# Side-chain swaps in a nanobody against a Rotaria DRBM domain-containing protein

Target, a DRBM domain-containing protein from Rotaria (possibly a single domain of it): MQQASPIKVINDLARRNKIFVEYRLEKESGPAHAKIYTVRLYVGDKDYVGTERSIKLAQRAAAQLALDDHRNLLITNNYDQDISQTNGKIYS

Starting nanobody, numbered sequentially rather than by an antibody scheme: QVQLQESGGGLVQAGGSLRLSCVASGRTSGLNRMVWFRQAPGKERKFVAAIEGDELYYAESVKGRFTISRDNAKNTVHLQMNSLKPEDTAVYYCHSQDQYTGPPYWGKGTQVTVSS

All structures and binding effects described here are computed predictions, not experimental measurements.

## 1. Candidate E55M+H95F

With E55M+H95F, the nanobody is predicted to bind far more loosely than its parent, the best design so far, which here is the starting sequence. In the parent, CDR2 residue E55 forms a salt bridge with target K18, and CDR3 residue H95 hydrogen-bonds to target E22. Methionine and phenylalanine cannot reproduce these polar interactions, which may explain the loss. The candidate has no reliable modelled position on the target, and neither swap can be blamed individually.

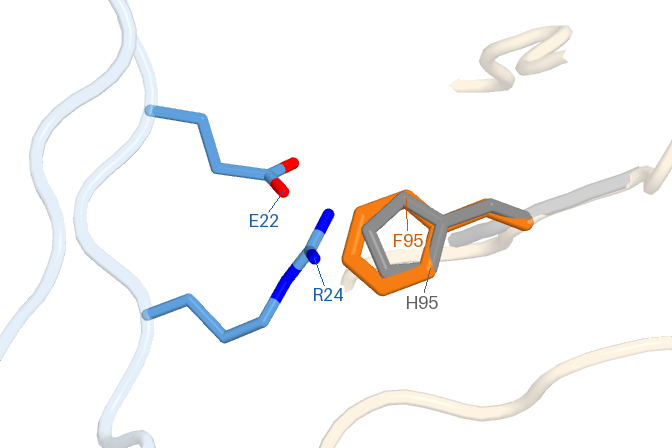
H95F near target E22 and R24, with the candidate laid onto the parent's pose; in close-ups the old side chain is gray, the new one orange and target residues blue. Only one of the repeated predictions is pictured each time, with dashes for its possible hydrogen bonds; a bond that most other predictions lack is treated as absent in the text.

## 2. Candidate A50L+Y57L

With A50L+Y57L introduced, predicted affinity falls, and the parent is retained. Both swaps lie in CDR2, where A50 rests against target F20 and Y57 lies across target K18, I19 and F20. Leucine keeps both sites hydrophobic but changes their shape, so it may crowd F20 from position 50 or cover the loop less well than the flat ring at 57. The candidate's placement is too uncertain to decide.

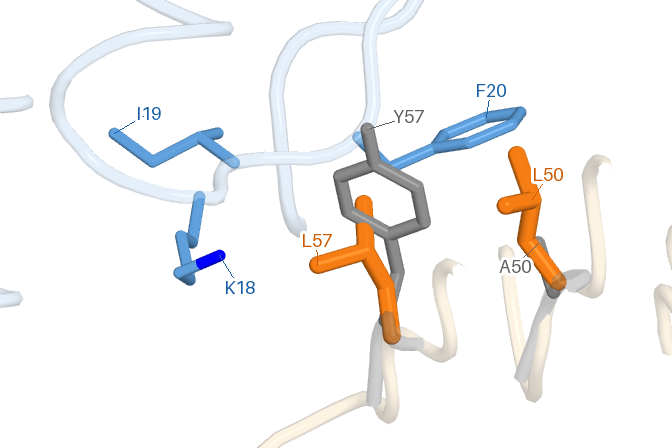
A50L+Y57L with target K18, I19 and F20.

## 3. Candidate R33L+A59H

Applied to the parent, R33L+A59H strongly disfavors modelled binding and is not kept. Binder R33, in CDR1, lies against target F20 and hydrogen-bonds to the backbone of target V21, whereas A59, in CDR2, only grazes target D45. Leucine lacks both the reach and the hydrogen-bond donors of arginine. R33L is therefore a plausible cause, although it is not tested alone and no dependable complex emerges.

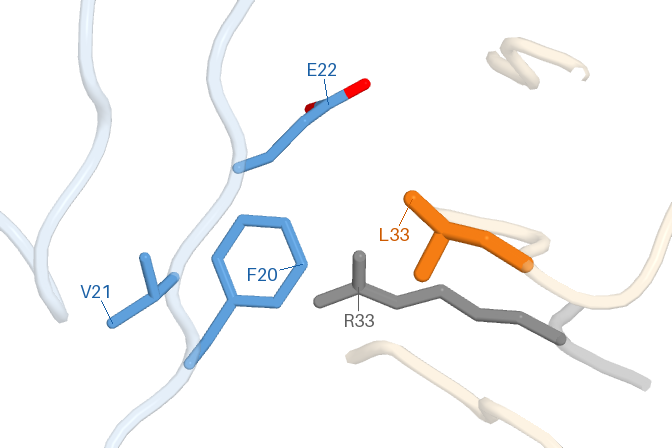
R33L with target F20, V21 and E22.

## 4. Candidate S29D+Y100N

Engineered into the parent, S29D+Y100N is predicted to tighten binding, and this candidate becomes the new parent. Binder position 29, in CDR1, makes no consistent target contact as either serine or aspartate. In CDR3, Y100 also lacks a regular partner, while the smaller, polar N100 brushes target Y23 and Q59. Such light contact does not readily explain the gain, which cannot be assigned to either swap.

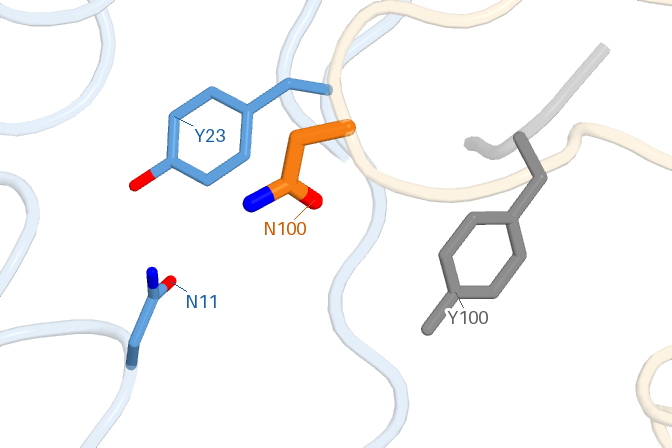
Y100N near target N11 and Y23, with the previous binder laid onto the new pose.

## 5. Candidate E55M+Y57Q

When E55M+Y57Q is introduced into the parent, computed binding is greatly weakened, and the swaps are discarded. Methionine removes the charge that pairs binder E55 with target K18, and glutamine replaces the ring that covers target K18, I19 and F20. The candidate cannot be placed with confidence, but a reasonable inference is that CDR2 loses both electrostatic attraction and packing surface at the same target loop.

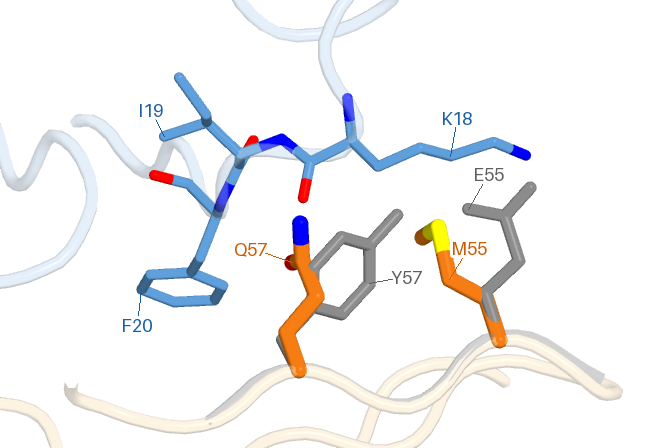
E55M+Y57Q beside target K18, I19 and F20, with the candidate laid onto the parent's pose.

## 6. Candidate A50P+T101K

Introduced into the binder, A50P+T101K gives a predicted affinity that is severely compromised, so the parent stands. Binder A50 sits against target F20, while T101, in CDR3, only skims target Q59. Proline restricts the backbone and removes an amide hydrogen, so it could distort the surface that receives F20. With no trustworthy bound structure, a contribution from the new lysine cannot be excluded.

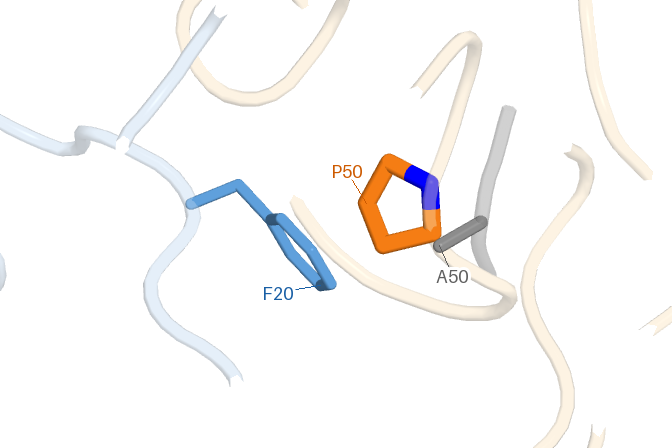
A50P with target F20.

## 7. Candidate Q97K

With Q97K, the nanobody is expected to bind about as well as the parent, and the swap is not adopted. Binder Q97, in CDR3, hydrogen-bonds to the backbone of target Y23, whereas K97 makes only glancing contact with target E22 and Y23. A positive charge near the acidic E22 may offset the missing hydrogen bond, or that bond may contribute little in this parent.

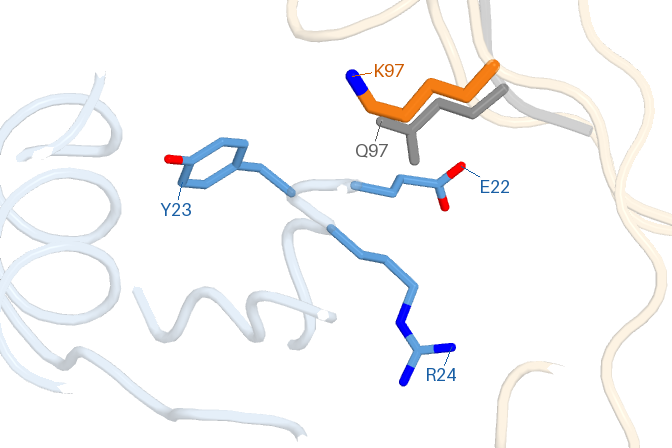
Q97K with target E22, Y23 and R24.

## 8. Candidate A59R+P103D

With A59R+P103D introduced, predicted affinity rises, and both swaps join S29D+Y100N in the parent. Where binder A59 scarcely reaches target D45, R59 lies against it. A long, positive side chain suits this acidic loop residue, although no salt bridge is modelled. CDR3 position 103 has no persistent target contact before or after, but an indirect effect remains possible, so the credit belongs to the pair. Elsewhere, binder Q97 loses its hydrogen bond to the target Y23 backbone.

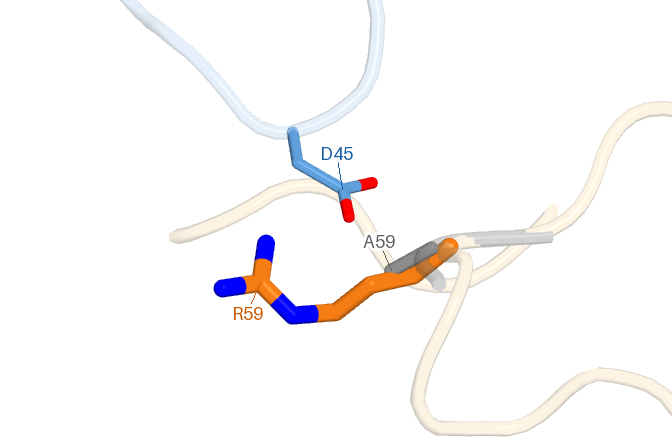
A59R with target D45.

## 9. Candidate Y57K

Applied to the parent, Y57K strongly disfavors predicted binding and is rejected. This swap isolates binder position 57, where tyrosine covers target K18, I19 and F20, and it is enough to leave the binding mode unresolved. A flexible lysine probably cannot replace the broad ring surface, and its positive charge may also be unwelcome beside target K18.

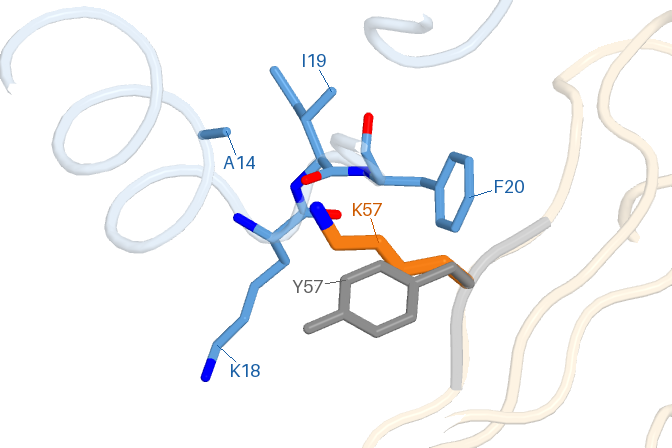
Y57K near target A14, K18, I19 and F20, with the candidate laid onto the parent's pose.

## 10. Candidate Y57N+R59Y

Engineered into the parent, Y57N+R59Y loosens modelled binding substantially and is not carried forward. Asparagine offers much less surface than binder Y57 to target K18, I19 and F20, and tyrosine at binder position 59 removes the positive charge next to target D45. Either change could be costly, and the candidate yields no reliable contacts to distinguish them.

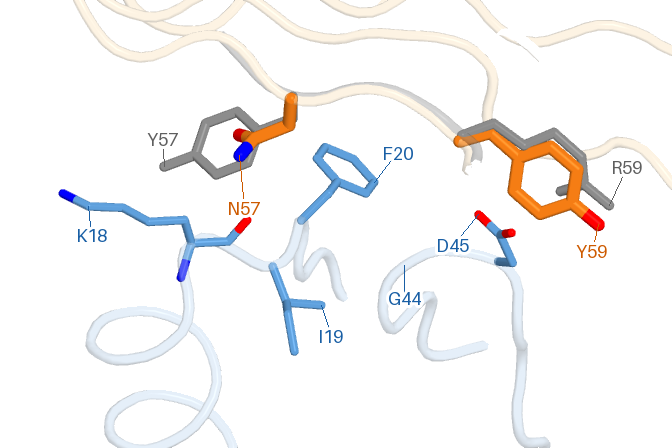
Y57N+R59Y near target K18, I19, F20, G44 and D45, with the candidate laid onto the parent's pose.

## 11. Candidate E55K+Y57N

When E55K+Y57N is introduced, predicted binding is sharply weakened, leaving the parent in place. E55K reverses the charge facing target K18, so a salt bridge would be expected to give way to repulsion. Y57N again takes the ring away from target K18, I19 and F20. Both explanations rest on the parent's contacts, because the candidate's orientation is uncertain.

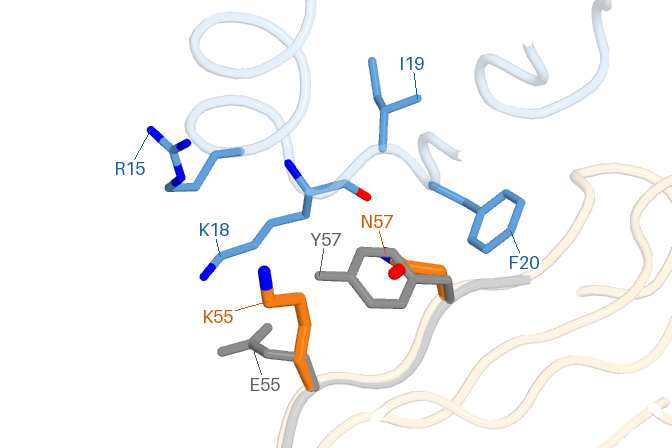
E55K+Y57N near target R15, K18, I19 and F20, with the candidate laid onto the parent's pose.

## 12. Candidate R59K

Introduced into the binder, R59K gives a computed affinity that is heavily compromised, and arginine is retained. Binder K59 still lies against target D45 and even forms a salt bridge with it. However, the backbone of framework residue E60 loses its hydrogen bond to D45, and framework E44 loses its packing against target R40, along with its proximity to the like-charged target E26. Positive charge alone thus appears insufficient at position 59. The longer arginine, with its flat guanidinium group, may support a fit that lets the framework engage.

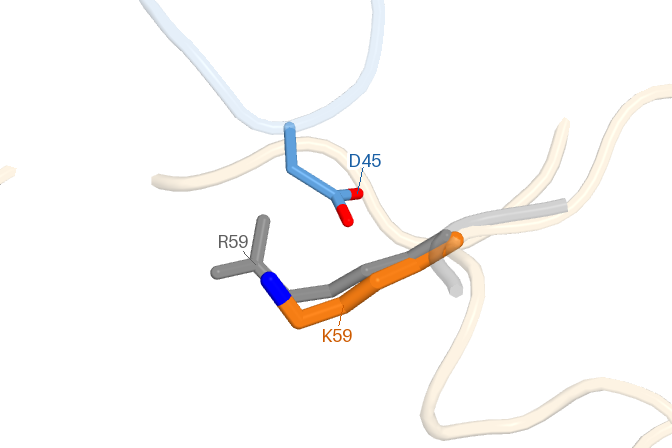
R59K with target D45.

## 13. Candidate E55Q+Y57I

With E55Q+Y57I, the nanobody is predicted to bind far more loosely than the parent, which is kept. The neutral Q55 loses the salt bridge to target K18 and finds no lasting partner, while I57 still contacts target K18, I19 and F20. Binder R59 gains a salt bridge with target D45, but framework W106 loses contact with target R24. Hydrophobic contact at 57 is evidently not enough here; the cost may lie in the missing charge, the missing ring or the altered fit.

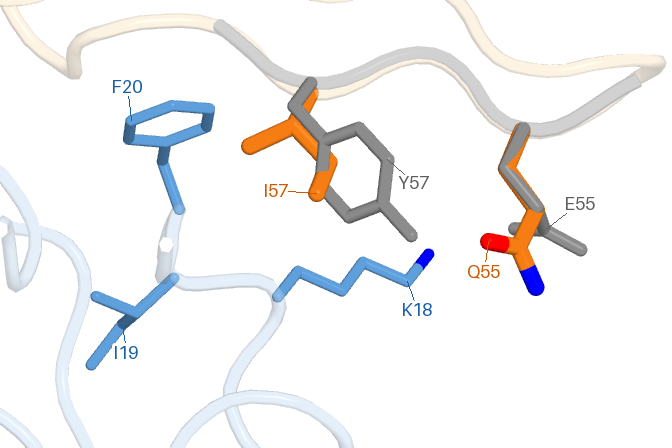
E55Q+Y57I beside target K18, I19 and F20, with the parent laid onto the candidate's pose.

## 14. Candidate A50L+Y57R

With A50L+Y57R introduced, predicted affinity falls steeply, and neither swap is kept. Leucine adds bulk where binder A50 meets target F20, and arginine puts a positive charge where Y57 meets target K18. No convincing complex is obtained. The drop is larger than for A50L+Y57L, consistent with a cation suiting position 57 less than a hydrophobic residue does, although the two candidates have different parents.

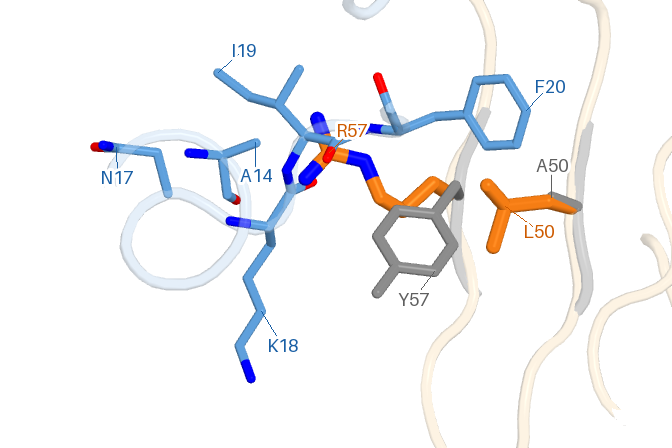
A50L+Y57R near target A14, N17, K18, I19 and F20, with the candidate laid onto the parent's pose.

## 15. Candidate R59Y

Applied to the parent, R59Y strongly disfavors computed binding and is set aside. Binder Y57 is intact this time, so replacing the arginine beside target D45 is damaging in itself. Tyrosine is uncharged and more rigid, and its contacts cannot be assigned reliably. Taken with R59K, the result suggests that this site favors the particular shape and hydrogen-bonding capacity of arginine over bulk or charge alone.

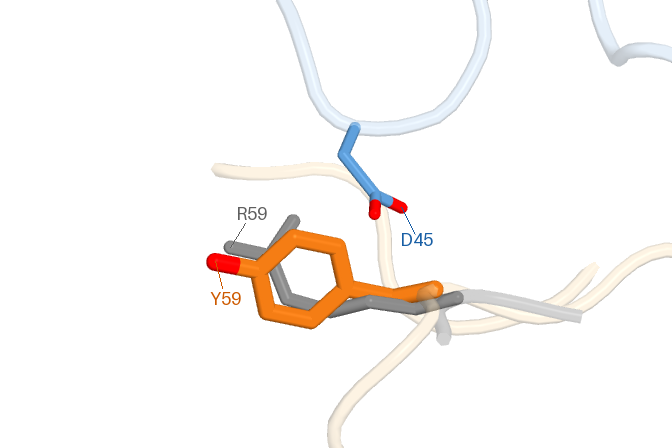
R59Y with target D45.

## 16. Candidate Q97K

Engineered into the current parent, Q97K is predicted to tighten binding and is carried forward. Binder Q97 now only brushes target E22 and Y23, whereas K97 lies against the acidic E22 and restores the hydrogen bond to the Y23 backbone. The backbone of framework R45 also gains a hydrogen bond to target Y42. The same swap is neutral in candidate 7, before A59R+P103D, perhaps because there it removes a hydrogen bond that here it supplies.

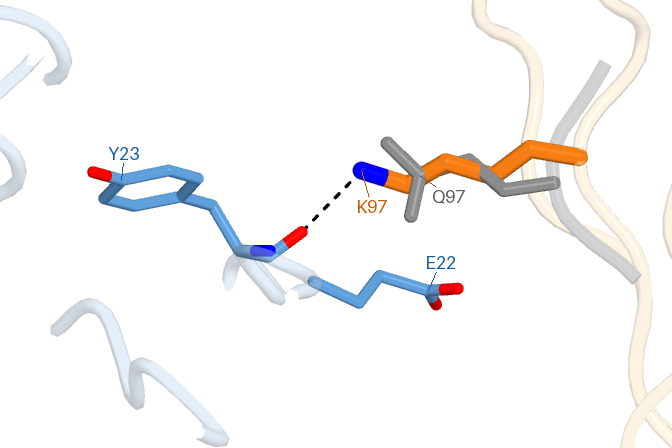
Q97K with target E22 and Y23.

## The best design and what the target favors

The best design carries S29D+A59R+Q97K+Y100N+P103D, has a confidently modelled interface and is predicted to bind far better than the starting nanobody.

Final sequence: QVQLQESGGGLVQAGGSLRLSCVASGRTDGLNRMVWFRQAPGKERKFVAAIEGDELYYRESVKGRFTISRDNAKNTVHLQMNSLKPEDTAVYYCHSKDQNTGDPYWGKGTQVTVSS

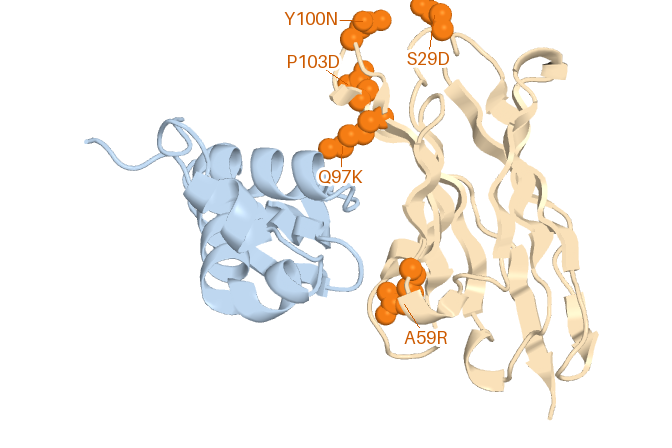
The whole final complex, with the target pale blue, the binder pale orange and side chains that differ from the start as orange spheres.

The predictions favor a binder that surrounds target F20, here with R33, V35, F37, F47, A50 and Y57. They favor tyrosine at binder position 57: every candidate replacing it fares worse, although only Y57K is tested alone. Arginine at 33, alanine at 50, glutamate at 55 and histidine at 95 also appear worth keeping, on the weaker evidence of paired swaps. The salt bridge from E55 to target K18 is seen in earlier parents but is not among the final contacts.

Along the target strand, the preferred side chains are basic or hydrogen-bonding: binder R33, H95 and K97 gather around target E22, with R33 and K97 also bonding to the neighboring backbone. At target D45, arginine is favored at binder position 59. The framework completes the interface, with F37 and R45 at target Y42, E44 salt-bridged to target R40, E60 at target D45 and W106 at target R24. Binder D29, N100 and D103 arrive in beneficial pairs but have no clear interface role.

The predictions argue against leucine or proline at binder position 50, loss of the acid at 55, positive or small polar residues at 57, and lysine or tyrosine in place of R59.